# Mutating a nanobody against a bacterial XRE family regulator

The surface this nanobody covers on its target, a bacterial XRE family transcriptional regulator, has two parts: a largely helical patch of aromatic and lysine side chains, and a glutamate-rich C-terminal tail carrying a tryptophan and a methionine. All structures here are models, and all binding outcomes are predictions from them, not measurements.

Target sequence: MNILEVFWTNVHYQAEEKGVTFTALMGGNTTGAKNKTANITLKKVQEIAEILGIDDYASLFEQVEEETWMN

Starting nanobody: EVQLVESGGGLVQPGGSLRLSCAASGFTFSFYNTAWYRQAPGKGRELVAGIRYNGKADYADSVKGRFTISRDNAKNTLYLQMNSLRPEDTAVYYCAARLARPRSSPPPKVYWGQGTLVTVSS

Structure prediction before any mutation:
Amino acid sequence: MNILEVFWTNVHYQAEEKGVTFTALMGGNTTGAKNKTANITLKKVQEIAEILGIDDYASLFEQVEEETWMN
Amino acid sequence: EVQLVESGGGLVQPGGSLRLSCAASGFTFSFYNTAWYRQAPGKGRELVAGIRYNGKADYADSVKGRFTISRDNAKNTLYLQMNSLRPEDTAVYYCAARLARPRSSPPPKVYWGQGTLVTVSS
């Protein structure tokens, strides 16, 4: 799993839980974020964390559960 | 207002083929794990095939080599290509979606479609 895929999946999860749109986070074109391919600066990571109310920035890089549907 | 709507079910002879579609709305498909389940009369719902948020697919042993799961994230549509159908594949087929989650988070809600009937009969 690459780091951008991990990051954007965590951001999407937090945004869904808090009722925040990707437009509110990105301020514009969200296609790359939705495709999990957009490169991002650490400064933008901080801005997204602040909008989401996240103090522990490392939580946006938490591993995504790799469960199968077979469970 | 998440919606999953299945289509493509029907009556087919053994050895035939069908393609199921599941049109999704109300969420960004690329962040969801998606799957096809089926339920035969008098049985529990069982997994047929899943395709995860990252595109990895898994299959039940009973359908490997005969069924192919795929999806088009741009169209928010999940597919199941069913080949070499057998009477044992007769069931209502359901589309399911579940948000991909961080490892520490609780299991998210599963969204279900209403199902589409597949009947395989001579």

Numbering is sequential along each chain, with no antibody scheme. Of the binder's three variable loops, CDR1 reaches both the helical patch and target Trp69, CDR2 meets target Met1, Lys36 and Glu66, and CDR3 runs past target Tyr13 and along the tail. Each round mutates the incumbent, the best design so far.

## Round 1

Engagement of the target by the variant with Pro102 to Thr and Ser104 to Arg is predicted to wane. In the incumbent's CDR3, Pro102 rests against target Tyr13 and Glu62, while Ser104 hydrogen-bonds to that glutamate. The variant cannot be placed reliably, so its contacts are unknown. Losing proline's rigid ring may loosen the loop, but the two mutations cannot be separated. The starting design stays.

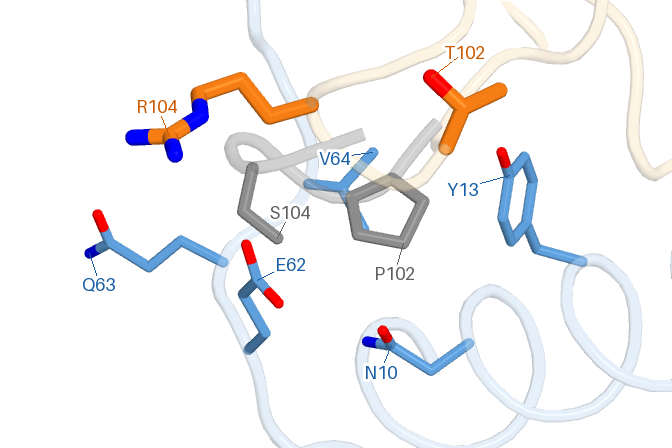
Pro102 to Thr and Ser104 to Arg overlaid on the earlier pose, with old side chains gray, new ones orange, and target residues including Tyr13 and Glu62 blue. These views use one predicted model apiece and draw its polar contacts as dashes; the text goes by what most predictions agree on, which may be fewer bonds.

## Round 2

Carrying Arg103 to Val, the binder is predicted to bind like the incumbent, which stays. This CDR3 arginine hydrogen-bonds to target Glu62 and Gln63. Valine keeps the backbone-to-backbone bond with target Gln63 and lies against Glu62, Gln63 and Glu65, while binder Asn33 gains a hydrogen bond to target Glu65. The arginine side chain therefore seems replaceable.

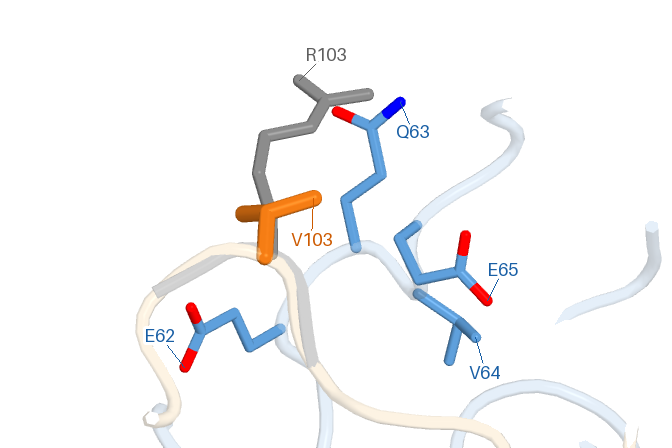
Arg103 to Val beside target Glu62, Gln63, Val64 and Glu65.

## Round 3

If Ala35 to Tyr is introduced, the predicted verdict is essentially no change. The small CDR1 alanine touches target Trp69, whereas tyrosine meets target Met70. Binder Asn33, Tyr37 and Ala96 lose their packing against the tryptophan, while binder Thr28 and Tyr53 gain packing against target His12 and Lys36, respectively. Gains and losses may cancel, and the mutation is not kept.

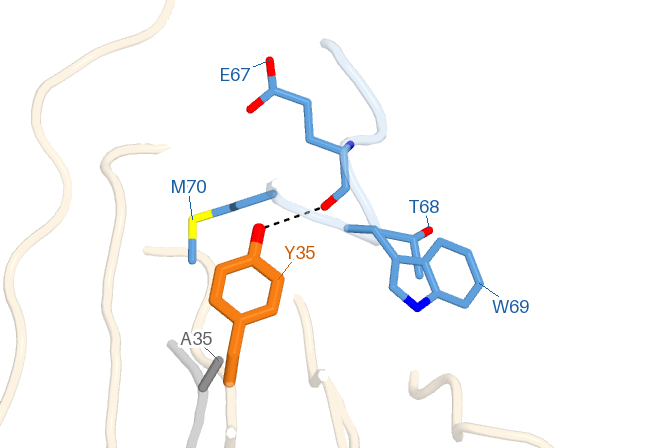
Ala35 to Tyr near target Trp69 and Met70.

## Round 4

With Arg103 to Gly, modelled engagement weakens. The incumbent's arginine pairs its backbone with target Gln63, but the variant yields no dependable pose to compare. Since valine is tolerated, losing the charge is an unlikely explanation. More plausibly, glycine's flexibility makes the pairing conformation harder to hold. Arginine remains.

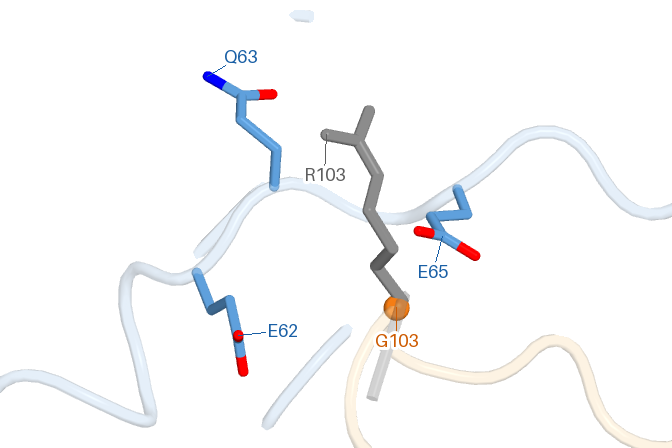
Arg103 to Gly with target Glu62, Gln63 and Glu65.

## Round 5

Carrying Arg103 to Pro, the binder is expected to bind worse than the incumbent. Its placement is uncertain, but chemistry suggests a cause: proline lacks a backbone NH and restricts backbone angles, either of which could disrupt the bonds to target Glu62 and Gln63. Alongside valine and glycine, this suggests that backbone behavior matters most here. The mutation is dropped.

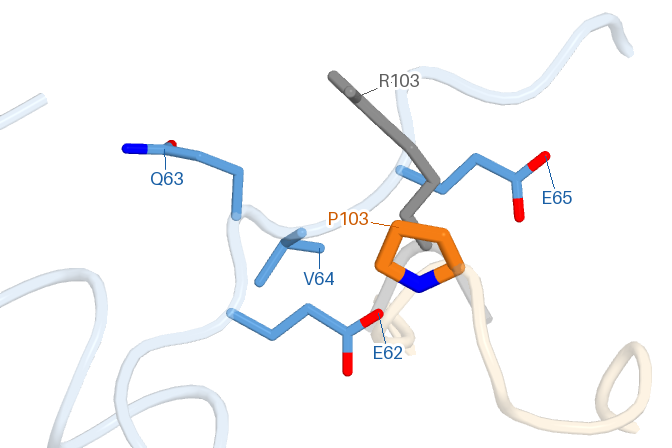
Arg103 to Pro alongside target Glu62 through Glu65.

## Round 6

If Asn33 to Phe and Arg101 to Leu are introduced, the prediction is impaired binding. In the incumbent, CDR1's Asn33 touches target Trp69, and CDR3's Arg101 lies against target Tyr13 and Glu65 while forming a salt bridge with Glu67. Leucine cannot pair with that acidic side chain. Still, with two mutations and no trustworthy pose, neither takes the blame alone. Both are discarded.

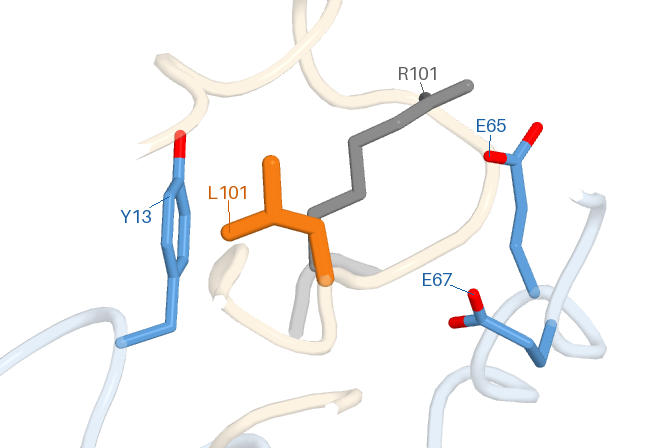
Arg101 to Leu among target Tyr13, Glu65 and Glu67.

## Round 7

Engagement by the variant with Tyr32 to Trp and Ala100 to Ser is predicted to persist about unchanged. In CDR1, tyrosine grazes target His12 and Glu16, and tryptophan only the histidine. In CDR3, alanine and serine both skim target Thr9, Tyr13 and Val64. Neither mutation builds a substantial contact, which probably explains the tie. The incumbent stays.

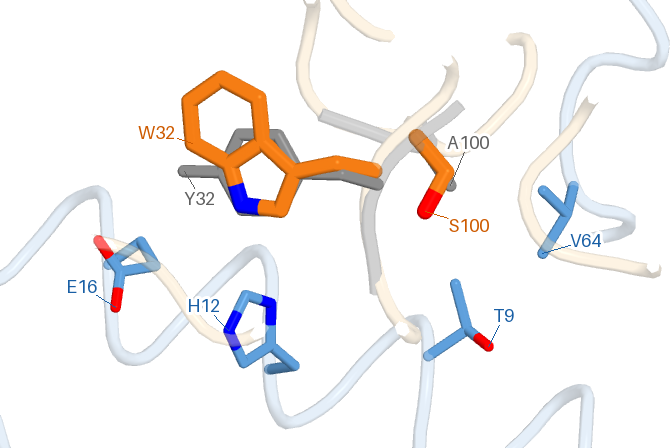
Tyr32 to Trp and Ala100 to Ser near target Thr9, His12, Glu16 and Val64.

## Round 8

Carrying Ala35 to Trp and Ser104 to Lys, the binder matches the incumbent in predicted binding. Binder Trp35 contacts target Glu67 and Met70 instead of Trp69. Binder Asn33, Tyr37 and Ala96 again lose target Trp69, while binder Tyr37, Val110 and Trp112 pick up target Met70, perhaps trading one hydrophobic anchor for another. The new lysine preserves the backbone hydrogen bond to target Glu62. Neither mutation is kept.

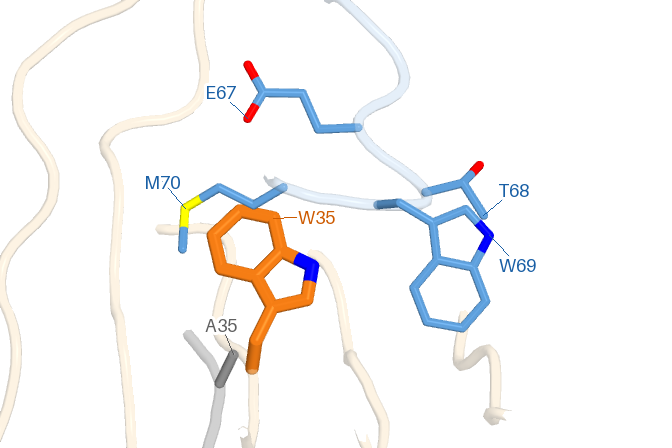
Ala35 to Trp beside target Glu67, Trp69 and Met70.

## Round 9

If Ser30 to Asp and Pro102 to Trp are introduced, the computed verdict is impairment. CDR1's Ser30 hydrogen-bonds to target Lys36 and the backbone of Lys34, and binder Pro102 fits against target Tyr13 and Glu62. The variant has no reliable pose. Aspartate lacks serine's hydrogen-bond donor and tryptophan may crowd proline's site, so either could contribute. The incumbent stands.

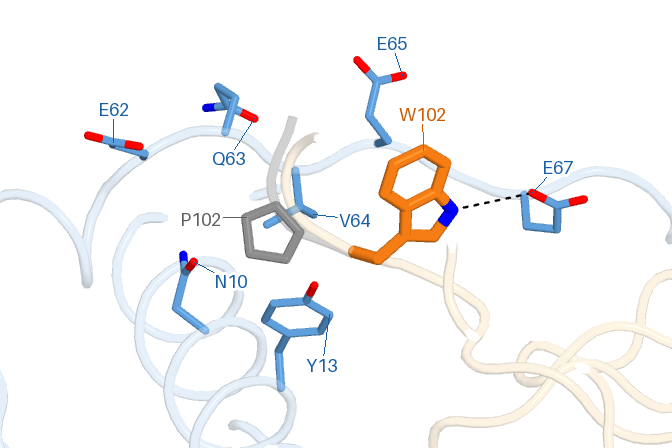
Pro102 to Trp with target residues including Asn10, Tyr13 and Glu62.

## Round 10

With Ser30 to Tyr and Ser104 to Lys, predicted engagement holds about steady. Binder Tyr30 exchanges serine's hydrogen bonds for packing against target Asn35 and Lys36, and binder Lys104 leaves target Glu62, only brushing Glu65. Contacts shift elsewhere too: binder Phe31 loses target Phe22, while binder Pro106 gains a backbone hydrogen bond to target Tyr13. New contacts may offset the lost ones. Neither mutation advances.

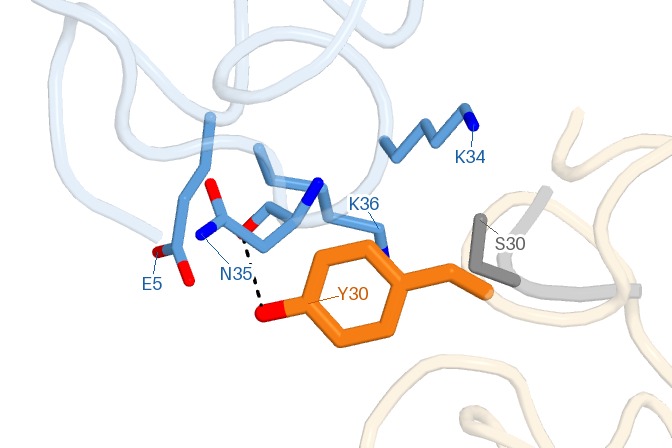
Ser30 to Tyr near target Lys34, Asn35 and Lys36.

## Round 11

Carrying Thr28 to Ile and Arg52 to Ser, the binder is predicted to bind better than the incumbent. In CDR1, isoleucine leans on target Lys34 as threonine does, and may better suit the lysine's hydrocarbon stem. In CDR2, arginine's salt bridge and hydrogen bond to target Glu66 vanish, and serine finds no lasting partner. Binder Asn33 gains packing against target Glu67. These contacts do not fully explain the gain or assign it to either mutation. Both enter the new incumbent.

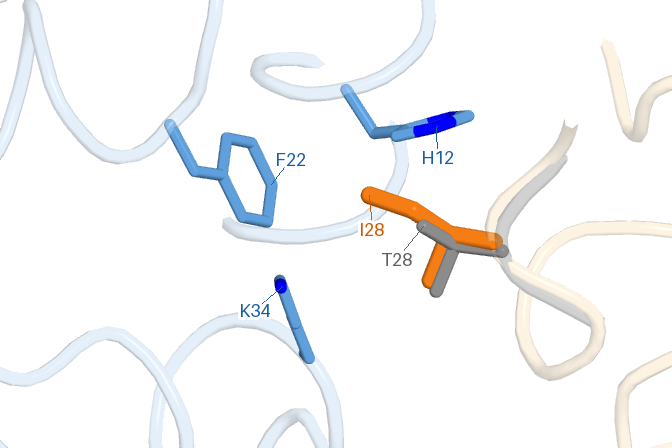
Thr28 to Ile beside target His12, Phe22 and Lys34.

## Round 12

If Phe31 to Lys and Pro102 to Ser are introduced, the prediction is severe impairment. CDR1's Phe31 nestles among target Trp8, Thr9, His12, Phe22, Lys34 and Lys36. A positive charge probably suits this aromatic, lysine-lined pocket poorly, and serine also removes the proline ring from beside target Tyr13. The variant cannot be positioned with confidence, so both explanations remain inferences. The incumbent stays.

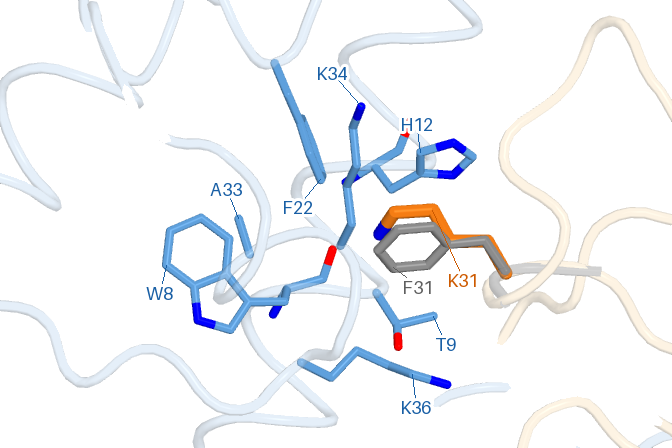
Phe31 to Lys overlaid on the earlier pose, among target residues including Trp8, His12, Phe22 and Lys36.

## Round 13

Engagement by the variant with Phe31 to Pro and Pro102 to Leu is predicted to fall sharply. Again no dependable pose emerges. Proline probably cannot fill the pocket by target Trp8 and His12, and leucine may reshape CDR3 near target Tyr13. The drop exceeds those of rounds 1 and 9, which also replace binder Pro102, implicating binder Phe31 without isolating it. Both mutations are dropped.

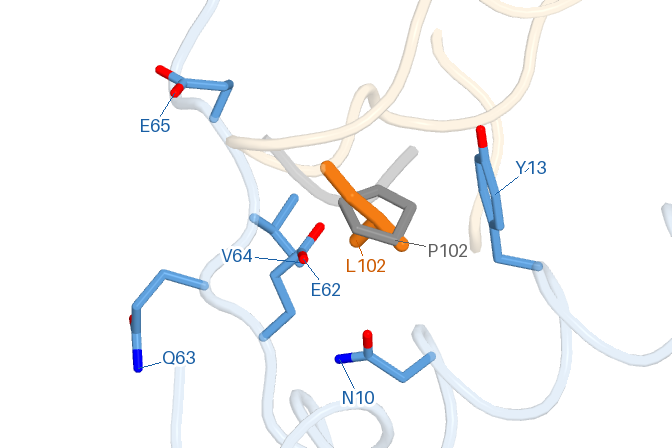
Pro102 to Leu near target Asn10, Tyr13 and Glu62 through Glu65.

## Round 14

Carrying Phe31 to Tyr and Ser104 to Thr, the binder is expected to bind like the incumbent, which is retained. Tyrosine keeps a ring against target Trp8, Thr9, His12 and Lys36, trades target Phe22 and Lys34 for Ala33, and hydrogen-bonds to the backbone of target Gly32. Threonine still hydrogen-bonds to target Glu62, although binder Arg103 loses its backbone bond there. The pocket appears to accept either aromatic side chain.

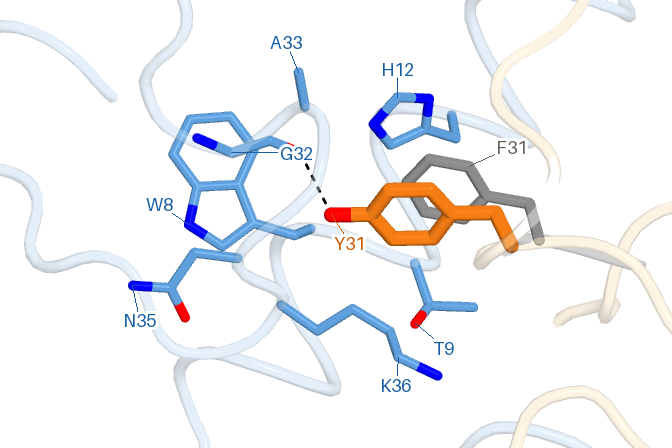
Phe31 to Tyr among target residues including Trp8, His12, Gly32 and Lys36.

## Round 15

If Arg103 to Val is introduced into the present incumbent, the computed verdict is no appreciable change. Valine loses the backbone bond to target Glu62 but keeps the pairing with Gln63 and the packing against Gln63 and Glu65. Binder Arg101 gains a salt bridge to target Glu65. As in round 2, backbone pairing seems to matter more than charge. Arginine stays.

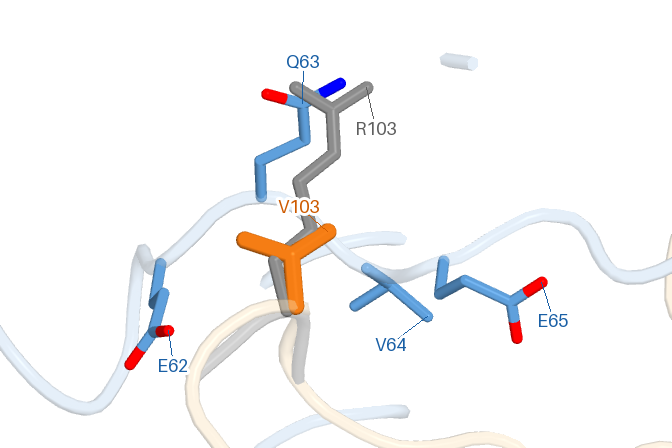
Arg103 to Val alongside target Glu62, Gln63, Val64 and Glu65.

## Round 16

Engagement by the Tyr53 to His variant is predicted to intensify. The CDR2 tyrosine rests against target Met1 and Val64. Histidine keeps the methionine contact, gives up the valine and hydrogen-bonds to target Lys36, plausibly because an unprotonated ring nitrogen can accept a bond from lysine. Binder Asn33 also gains a hydrogen bond to target Glu67, while binder Leu99 loses target Glu16. The mutation joins the incumbent.

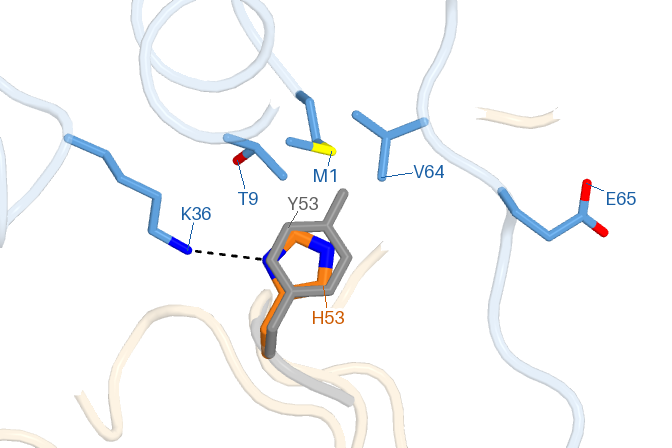
Tyr53 to His near target Met1, Lys36 and Val64.

## Round 17

Carrying Asn54 to Ile and Leu99 to Pro, the binder is predicted to bind far better than the incumbent. In CDR2, asparagine hardly reaches target Met1, whereas isoleucine settles against it in a hydrophobic pairing. In CDR3, proline gives up leucine's contact with target Tyr13 and only grazes His12 and Glu16. Binder Tyr32 now packs against both of those target residues and hydrogen-bonds to the glutamate, perhaps because proline makes room. The contributions cannot be separated, and both mutations are kept.

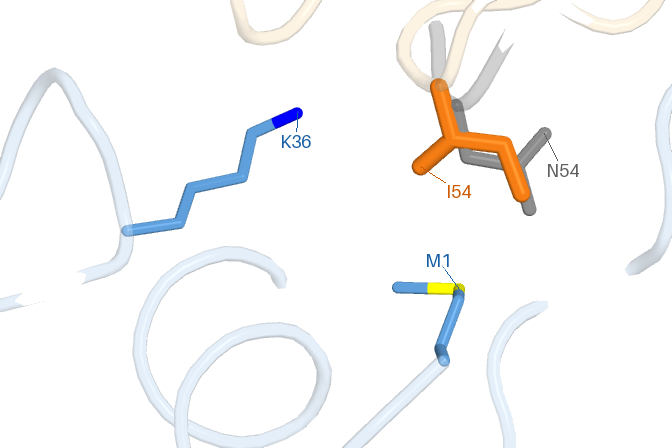
Asn54 to Ile beside target Met1 and Lys36.

## What this target wants

The best design comes from round 17 and is predicted to bind far better than the start. It carries Thr28 to Ile, Arg52 to Ser, Tyr53 to His, Asn54 to Ile and Leu99 to Pro, and its interface is modelled with confidence.

Final nanobody: EVQLVESGGGLVQPGGSLRLSCAASGFIFSFYNTAWYRQAPGKGRELVAGISHIGKADYADSVKGRFTISRDNAKNTLYLQMNSLRPEDTAVYYCAARPARPRSSPPPKVYWGQGTLVTVSS

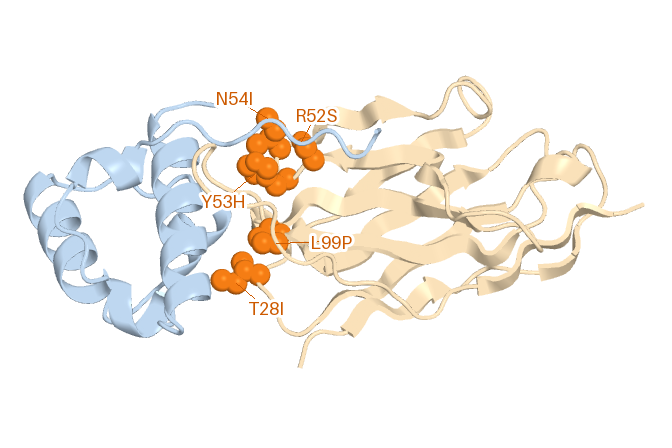
The whole final complex, with the target pale blue, the binder pale orange and side chains that differ from the start as orange spheres.

On the helical patch, the predictions favor an aromatic ring at binder position 31, flanked by Ile28 and Tyr32. In CDR2 they favor His53 as a hydrogen-bond partner for target Lys36, and hydrophobic Ile54 against target Met1. Only the histidine's benefit is isolated: binder Ile28 arrives with Ser52, and Ile54 with Pro99.

Along the tail, the favored design keeps binder Arg98 and Arg101 near the target's glutamates, binder Pro102 against target Tyr13, and binder position 103 paired by its backbone with target Gln63, a role arginine or valine can fill. Binder Ala35, Tyr37, Leu47 and Ala96 gather around target Trp69. Extra bulk at binder position 35 shifts contact toward target Met70 without predicted gain, and binder position 104 tolerates serine, threonine or lysine.

The predictions argue against glycine or proline at binder position 103. Less directly, because the evidence comes from paired mutations, they also disfavor lysine or proline at binder position 31, replacing binder Pro102, and combining Asn33 to Phe with Arg101 to Leu.